# Editing a nanobody against an HPr-rel-A system PqqD family protein

The target is an HPr-rel-A system PqqD family protein from Alphaproteobacteria.

Target sequence: MLRQAQHERGGGGRYVAAAADTLRIAPLDTLTAIYHRASGITHIVDSPVPELLEALSEPRSLSDLLGQLATDYDLTDADPAALTERLAELEAAGLVSRV

Starting nanobody, numbered sequentially rather than by an antibody scheme: EVQLLESGGGEVQPGGSLRLSCAASGFTVSRRSMSWYRQAPGKQREWVSTIGVLGIKTYAESVKGRFTISRDNAKNTLYLQMSSLRAEDTAVYYCATSPSDSIIILVDGFAYWGQGTLVTVKP

Folding the sequences together gives this model.
Amino acid sequence: MLRQAQHERGGGGRYVAAAADTLRIAPLDTLTAIYHRASGITHIVDSPVPELLEALSEPRSLSDLLGQLATDYDLTDADPAALTERLAELEAAGLVSRV
Amino acid sequence: EVQLLESGGGEVQPGGSLRLSCAASGFTVSRRSMSWYRQAPGKQREWVSTIGVLGIKTYAESVKGRFTISRDNAKNTLYLQMSSLRAEDTAVYYCATSPSDSIIILVDGFAYWGQGTLVTVKP
Repeated sequence: MLRQAQHERGGGGRYVAAAADTLRIAPLDTLTAIYHRASGITHIVDSPVPELLEALSEPRSLSDLLGQLATDYDLTDADPAALTERLAELEAAGLVSRV
Repeated sequence: EVQLLESGGGEVQPGGSLRLSCAASGFTVSRRSMSWYRQAPGKQREWVSTIGVLGIKTYAESVKGRFTISRDNAKNTLYLQMSSLRAEDTAVYYCATSPSDSIIILVDGFAYWGQGTLVTVKP
């Protein structure tokens, strides 16, 4: 079955957040300040960044991540393409990586 | 140009319900964090609820279980469904949006606000 082999290849690759001990997180009104110790950069971020980083404290595939968010939060209009776009933003900032 | 227009306010009895609307133009509501705030006479404006870019909803403790934030992407409109209303919910309600479509905020932007809609819960 080609599905099983291709199911495990990089298309279902996993994402993980920067290690929690490398981050300092503080509220800033309705936003969140995240200091990334490894890079020395402070990011001002909006939802769903704090929620994504929490859910990615362990490596997760895109589908597992979306499922975890739907379990943990009142979530009404997320889809895989929207999530992928936001993960790409976090990857570019160094807050999330692929494994 | 970003514009926000609230509507749906009015008078209601304690325990009643209202739905507020915030019609947005100049951006796509599903691509930004959007919030409701309220300001009672003589008080500072306080945060009520936010819906984030992926649709994660958060609420001030004082309104949890009574208010529901939502949006209709086809109408580009944010809603606040209020139920079990109390006298202390009397306020001008404002909608607001984040300054850009990015979830990592650029420092040169400002939040945008509507003009407000009055909710009066009779004693």

All structures and outcomes here are computed predictions, untested by experiment.

## Round 1: S33→H and V53→N

How do S33→H in CDR1 and V53→N in CDR2 affect the starting nanobody?

Prediction: The variant falls far behind the reference, meaning the best design so far. Originally, S33 hydrogen-bonds to target D46 and V53 rests against target R86. With a bulkier ring at 33 and a polar amide at 53, the nanobody cannot be placed reliably, and either edit could be responsible.

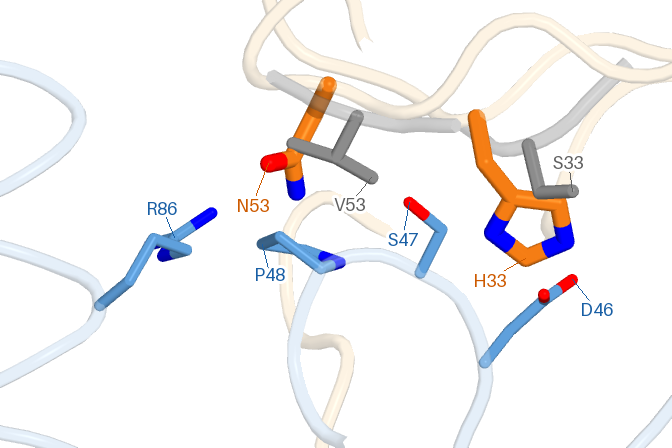
S33→H and V53→N near target D46 and R86, with old side chains gray, new ones orange and target residues blue. Here and below, any dashes link polar atoms that lie close in one sampled model; the text follows the consensus of the predictions, so the two can differ.

## Round 2: I56→R

What does I56→R do in CDR2?

Prediction: It makes a poorer predicted binder. I56 lies against target E51, Y73 and L75, whereas the arginine variant has no dependable binding geometry. Although E51 offers an opposite charge, this patch probably prefers a compact hydrophobic side chain.

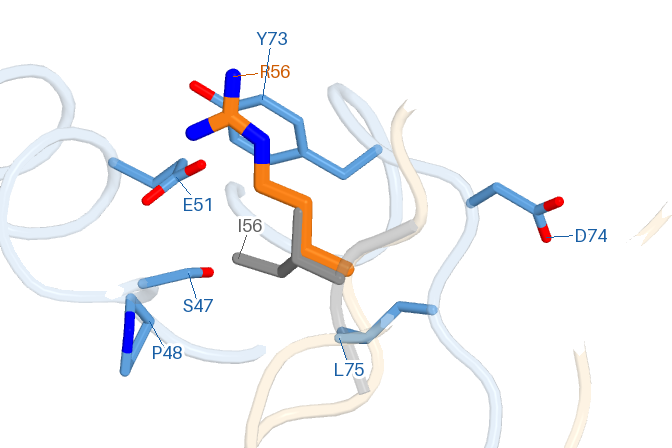
I56→R, overlaid on the earlier design's pose, near target E51, Y73 and L75.

## Round 3: I103→Q

How does I103→Q fare in CDR3?

Prediction: It underperforms in silico. I103 nestles among target P48, V49 and R86, with backbone hydrogen bonds to D46 and E89. Glutamine leaves the complex uncertain, plausibly because its polar amide suits this largely nonpolar contact poorly.

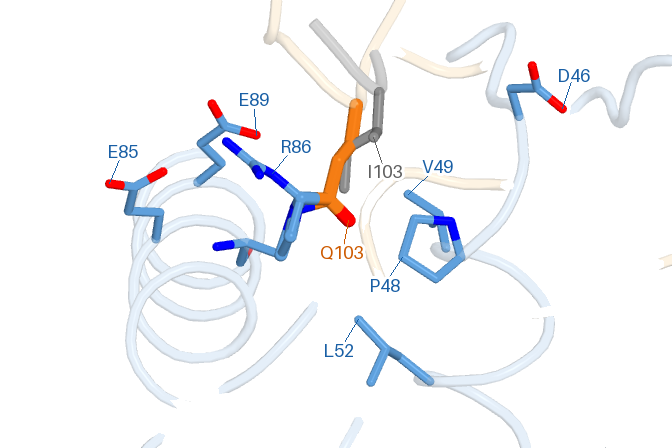
I103→Q among target P48, V49, R86 and E89.

## Round 4: K57→R

Does exchanging one positive residue for another, K57→R in CDR2, matter?

Prediction: The edit is predicted to be helpful and enters the reference. K57 only leans on target T76. R57 keeps that contact and also engages target D74 through packing, a salt bridge and a backbone hydrogen bond. Nearby, binder G55 gains a backbone bond to T76. Arginine's broad guanidinium group may hold the loop where the backbones can pair.

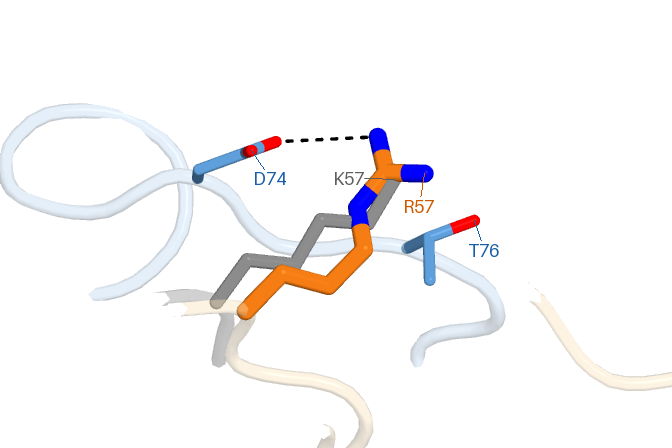
K57→R beside target D74 and T76.

## Round 5: R57→K and I105→L

What if the reversal R57→K accompanies I105→L in CDR3?

Prediction: The predicted effect is negative. K57 retains the backbone bond to target D74 but loses the salt bridge and packing there, and binder G55 no longer bonds to target T76. L105 reproduces isoleucine's contacts with target L31 and I44. The contacts therefore point to position 57, though this pair cannot prove it.

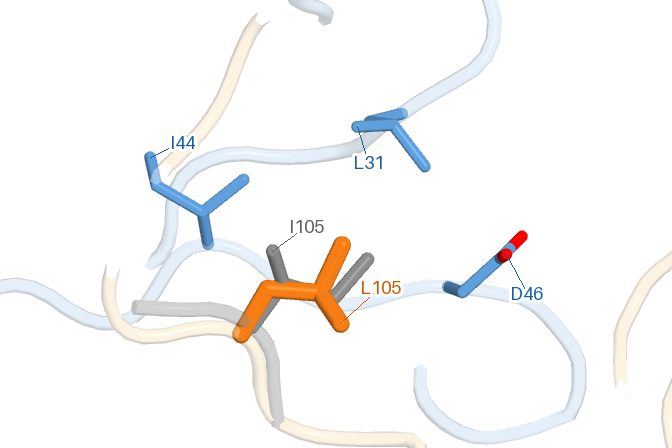
I105→L beside target L31, I44 and D46.

## Round 6: R57→Y and D101→W

What comes of the aromatic edits R57→Y in CDR2 and D101→W in CDR3?

Prediction: Together they are predicted to be very harmful. Tyrosine cannot reproduce R57's salt bridge to target D74, and tryptophan adds bulk where D101 makes a backbone hydrogen bond with target R86. No trustworthy complex emerges, so their separate effects are unknown.

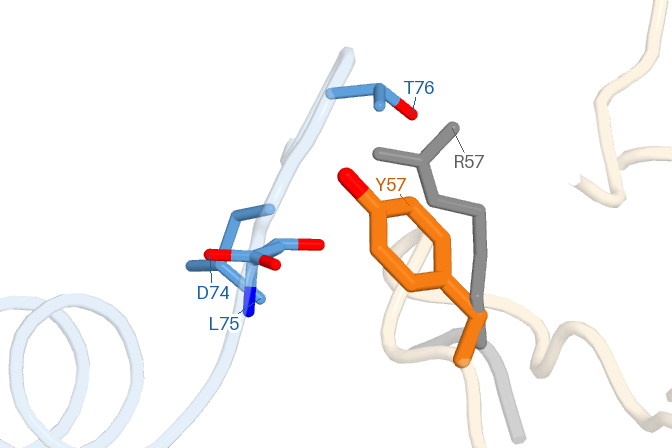
R57→Y near target D74, L75 and T76.

## Round 7: G55→E

How does CDR2 respond to G55→E?

Prediction: The design comes out far behind. G55's backbone bond to target T76 disappears, and E55 merely grazes target D74, L75 and D77. Contacts shift elsewhere too, with binder Y37 replacing W47 against target T30. The loop may need glycine's flexibility, and the target's aspartates may repel the added negative charge.

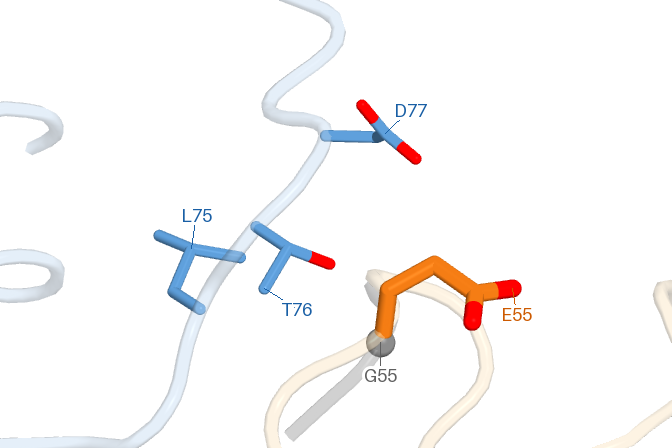
G55→E near target L75, T76 and D77.

## Round 8: I105→Y

What happens when I105→Y puts an aromatic ring into CDR3?

Prediction: The variant outperforms the reference in silico and replaces it. Y105 preserves the packing against target L31 and I44 and the backbone bond to I44, while adding packing and a hydrogen bond with target D46. A nonpolar ring tipped with a hydroxyl seems to suit this mixed surface, even though binder I103 loses packing against target E89 and L90.

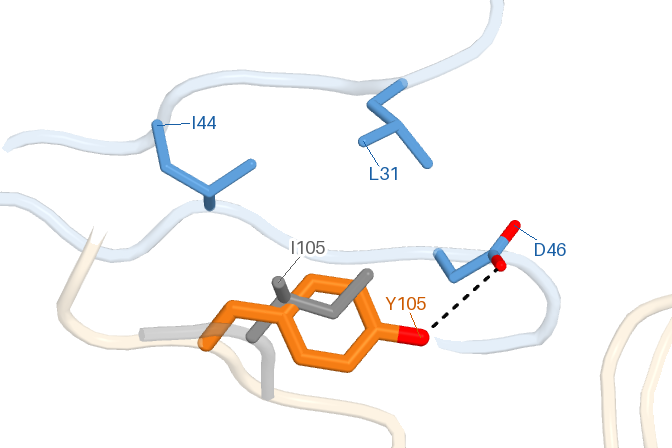
I105→Y beside target L31, I44 and D46.

## Round 9: G55→N and I104→E

Where do G55→N in CDR2 and I104→E in CDR3 leave the design?

Prediction: It is a much poorer predicted binder, with no reliable placement. In the reference, G55 bonds to the backbone of target T76, and I104 touches target H43, V45, E89 and L90. An acid near E89 could be unfavorable, as could losing glycine, but the pair does not separate these explanations.

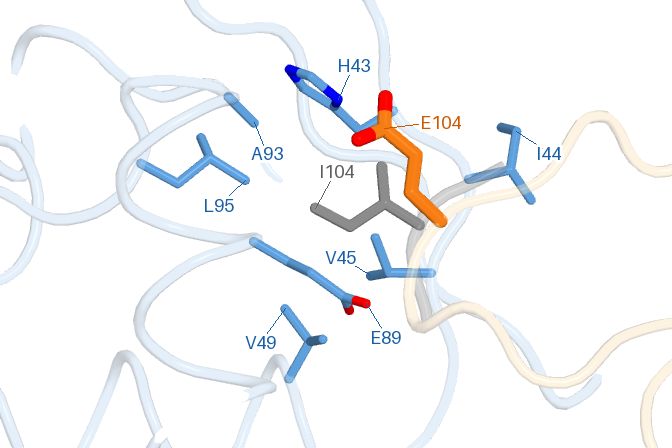
I104→E near target H43, V45 and E89.

## Round 10: G52→I

What is the effect of G52→I in CDR2?

Prediction: The predicted effect is strongly negative. G52 only brushes target S47, yet with isoleucine the binding arrangement becomes uncertain. So faint a contact explains little, although a branched side chain might crowd the interface or distort the loop.

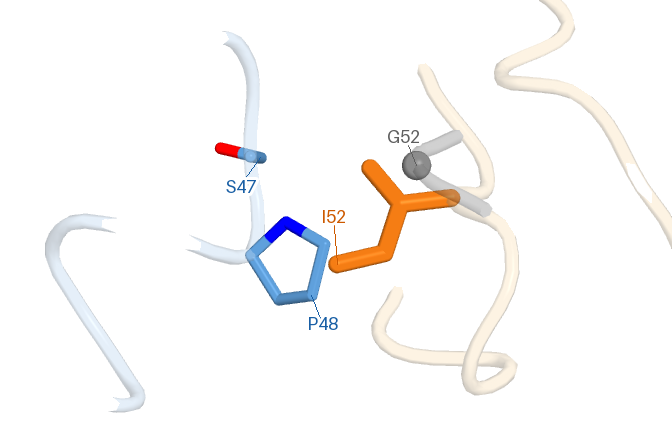
G52→I beside target S47 and P48.

## Round 11: I103→W

How does a larger hydrophobic residue, I103→W, perform in CDR3?

Prediction: It underperforms severely in silico. Isoleucine's fit against target P48, V49 and R86 gives way to a complex too uncertain to interpret. Hydrophobicity alone is apparently insufficient, and the indole ring may be too large.

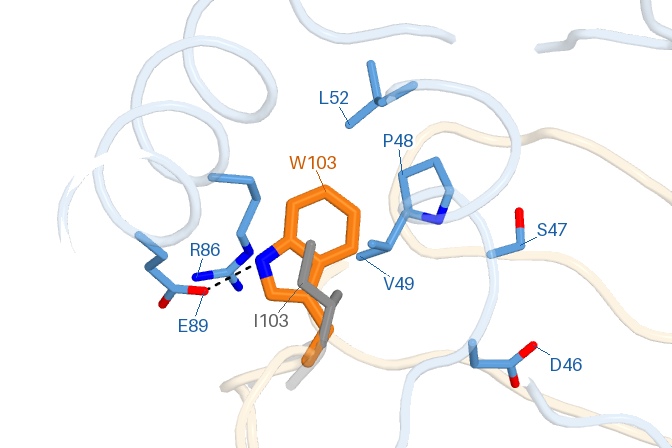
I103→W among target P48, V49, R86 and E89.

## Round 12: R31→S

What follows from removing a CDR1 charge with R31→S?

Prediction: The edit is predicted to be harmful. R31 forms a salt bridge with target E85 while sitting near the like-charged R86, and serine makes no lasting contact. The attraction seems to be worth more than relief from the repulsion.

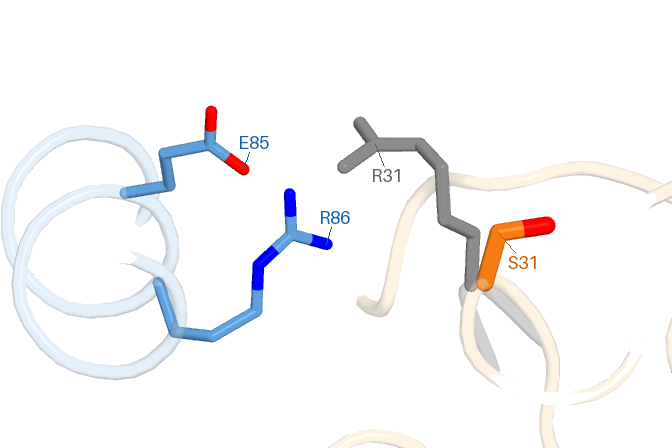
R31→S near target E85 and R86.

## Round 13: G52→S and I103→Y

How do G52→S in CDR2 and I103→Y in CDR3 fare together?

Prediction: They come out far behind. S52 makes closer contact with target S47, and Y103 lies against target V49, R86 and E89, but without isoleucine's backbone bonds. Binder V53, S102 and Y105 also lose interactions with target R86, E89 and I44, respectively, suggesting a disturbance that spreads across the interface.

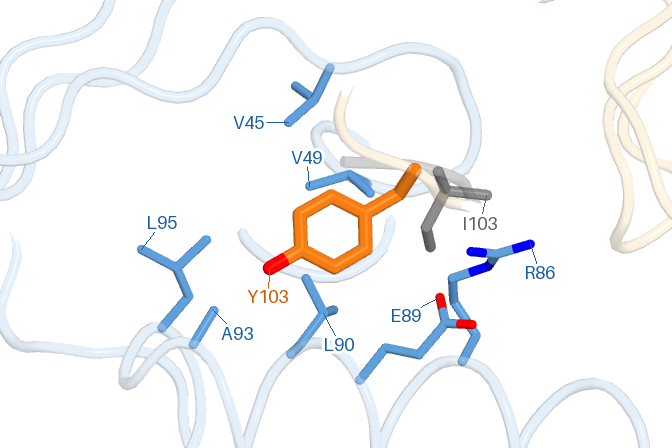
I103→Y among target V49, R86, E89 and L90.

## Round 14: I103→Y

What does I103→Y do by itself?

Prediction: It gives a much poorer predicted binder even with G52 intact. Y103 reaches target V45, V49, E89 and L90 but leaves P48 and R86, and again lacks the backbone bonds. Binder V53 and D101 lose their hold on target R86, as does L54 on target A82. The ring probably pushes the loops away from that helix.

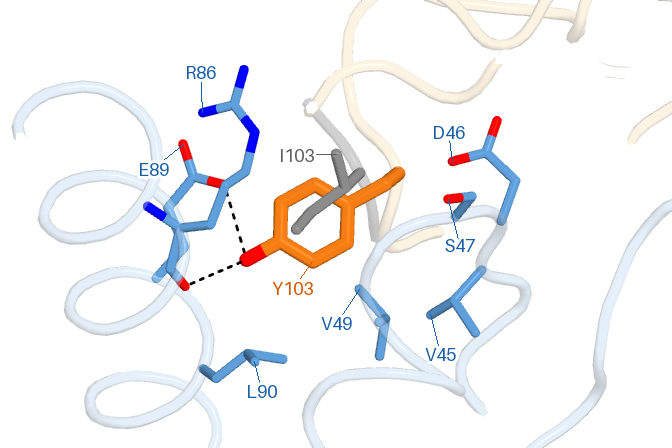
I103→Y among target V45, V49, E89 and L90.

## Round 15: R57→K

How does R57→K in CDR2 fare as a single edit?

Prediction: It underperforms in silico. Lysine forms a salt bridge with target D74 this time, but arginine's packing and backbone bond are gone, along with the bond between binder G55 and target T76. Arginine's advantage thus appears to go beyond charge.

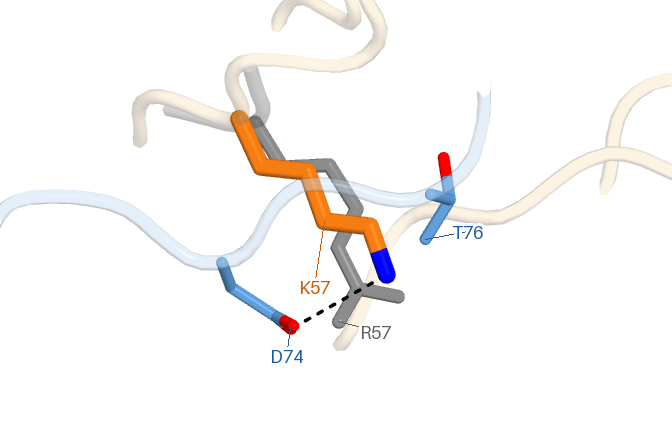
R57→K beside target D74 and T76.

## Round 16: I104→L and L106→N

What do I104→L and L106→N do together in CDR3?

Prediction: The pair comes out far ahead and is carried into the reference. L104 touches only target H43, giving up V45, E89 and L90. Its neighbors take over, with binder I103 packing against E89 and L90, and Y105 against V45. However, I103 loses target P48 and its backbone bond to D46, and Y105 loses target L31.

Neither leucine nor asparagine at binder position 106 makes a steady target contact. The loop may settle more comfortably, but these exchanges do not clearly explain so large a gain, and neither edit can take sole credit.

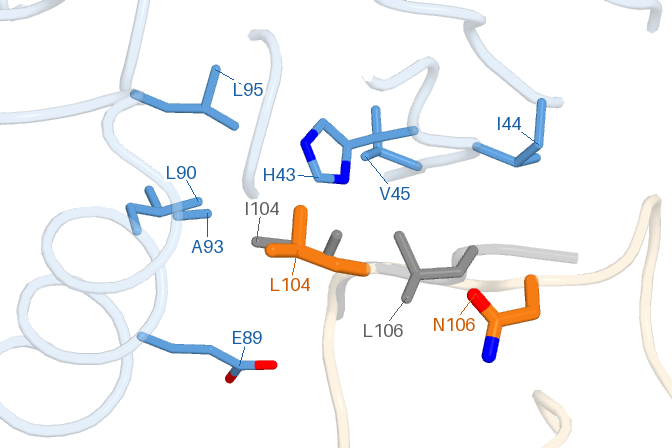
I104→L and L106→N, with target H43, V45, E89 and L90.

## Round 17: R31→W and I103→S

What results from R31→W in CDR1 with I103→S in CDR3?

Prediction: The combination is predicted to be very harmful. W31 rests on target A82 and E85 but cannot form the salt bridge. S103 just skims target E89, abandoning V49, R86 and L90, and binder V53, L54 and D101 lose contacts with target A82 or R86. Both the missing charge and the lost hydrophobic bulk may contribute.

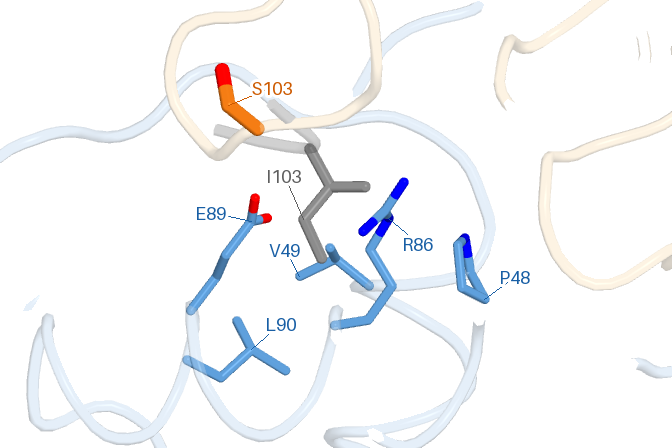
I103→S near target V49, R86, E89 and L90.

## The design with K57→R, I104→L, I105→Y and L106→N

The best design overall comes from round 16 and is a far better predicted binder than the start, with a confidently modelled interface.

Final sequence: EVQLLESGGGEVQPGGSLRLSCAASGFTVSRRSMSWYRQAPGKQREWVSTIGVLGIRTYAESVKGRFTISRDNAKNTLYLQMSSLRAEDTAVYYCATSPSDSILYNVDGFAYWGQGTLVTVKP

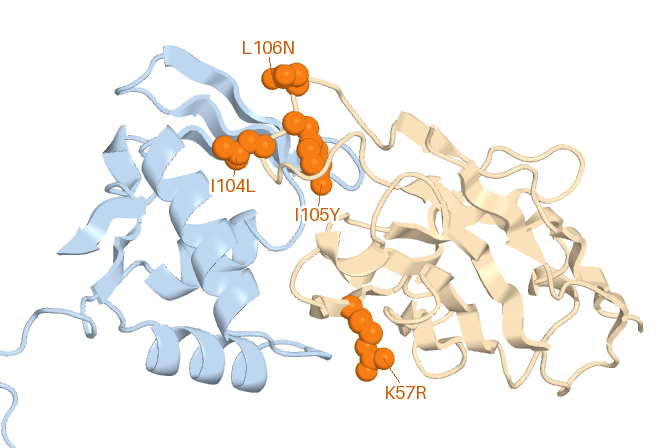
The final complex, with the target pale blue, the binder pale orange and side chains that differ from the start as orange spheres.

## What does this target want from a binder?

In CDR3, the predictions favor a medium-sized aliphatic side chain at 103, facing target V49, R86, E89 and L90. Isoleucine beats glutamine, tyrosine and tryptophan there. At 105 they favor tyrosine, which pairs with the backbone of target I44 and hydrogen-bonds to D46. Binder L104 and N106 are supported only as a pair.

Toward the target's acidic residues, the predictions favor arginine at binder positions 57 and 31, meeting D74 and E85 respectively. Within CDR2 they also favor a hydrophobic I56 and glycine at 52 and 55.

The changes to avoid, by these predictions, are polar or aromatic residues at 103, branched bulk at 52, an acid at 55, arginine at 56, lysine at 57 and loss of the positive charge at 31.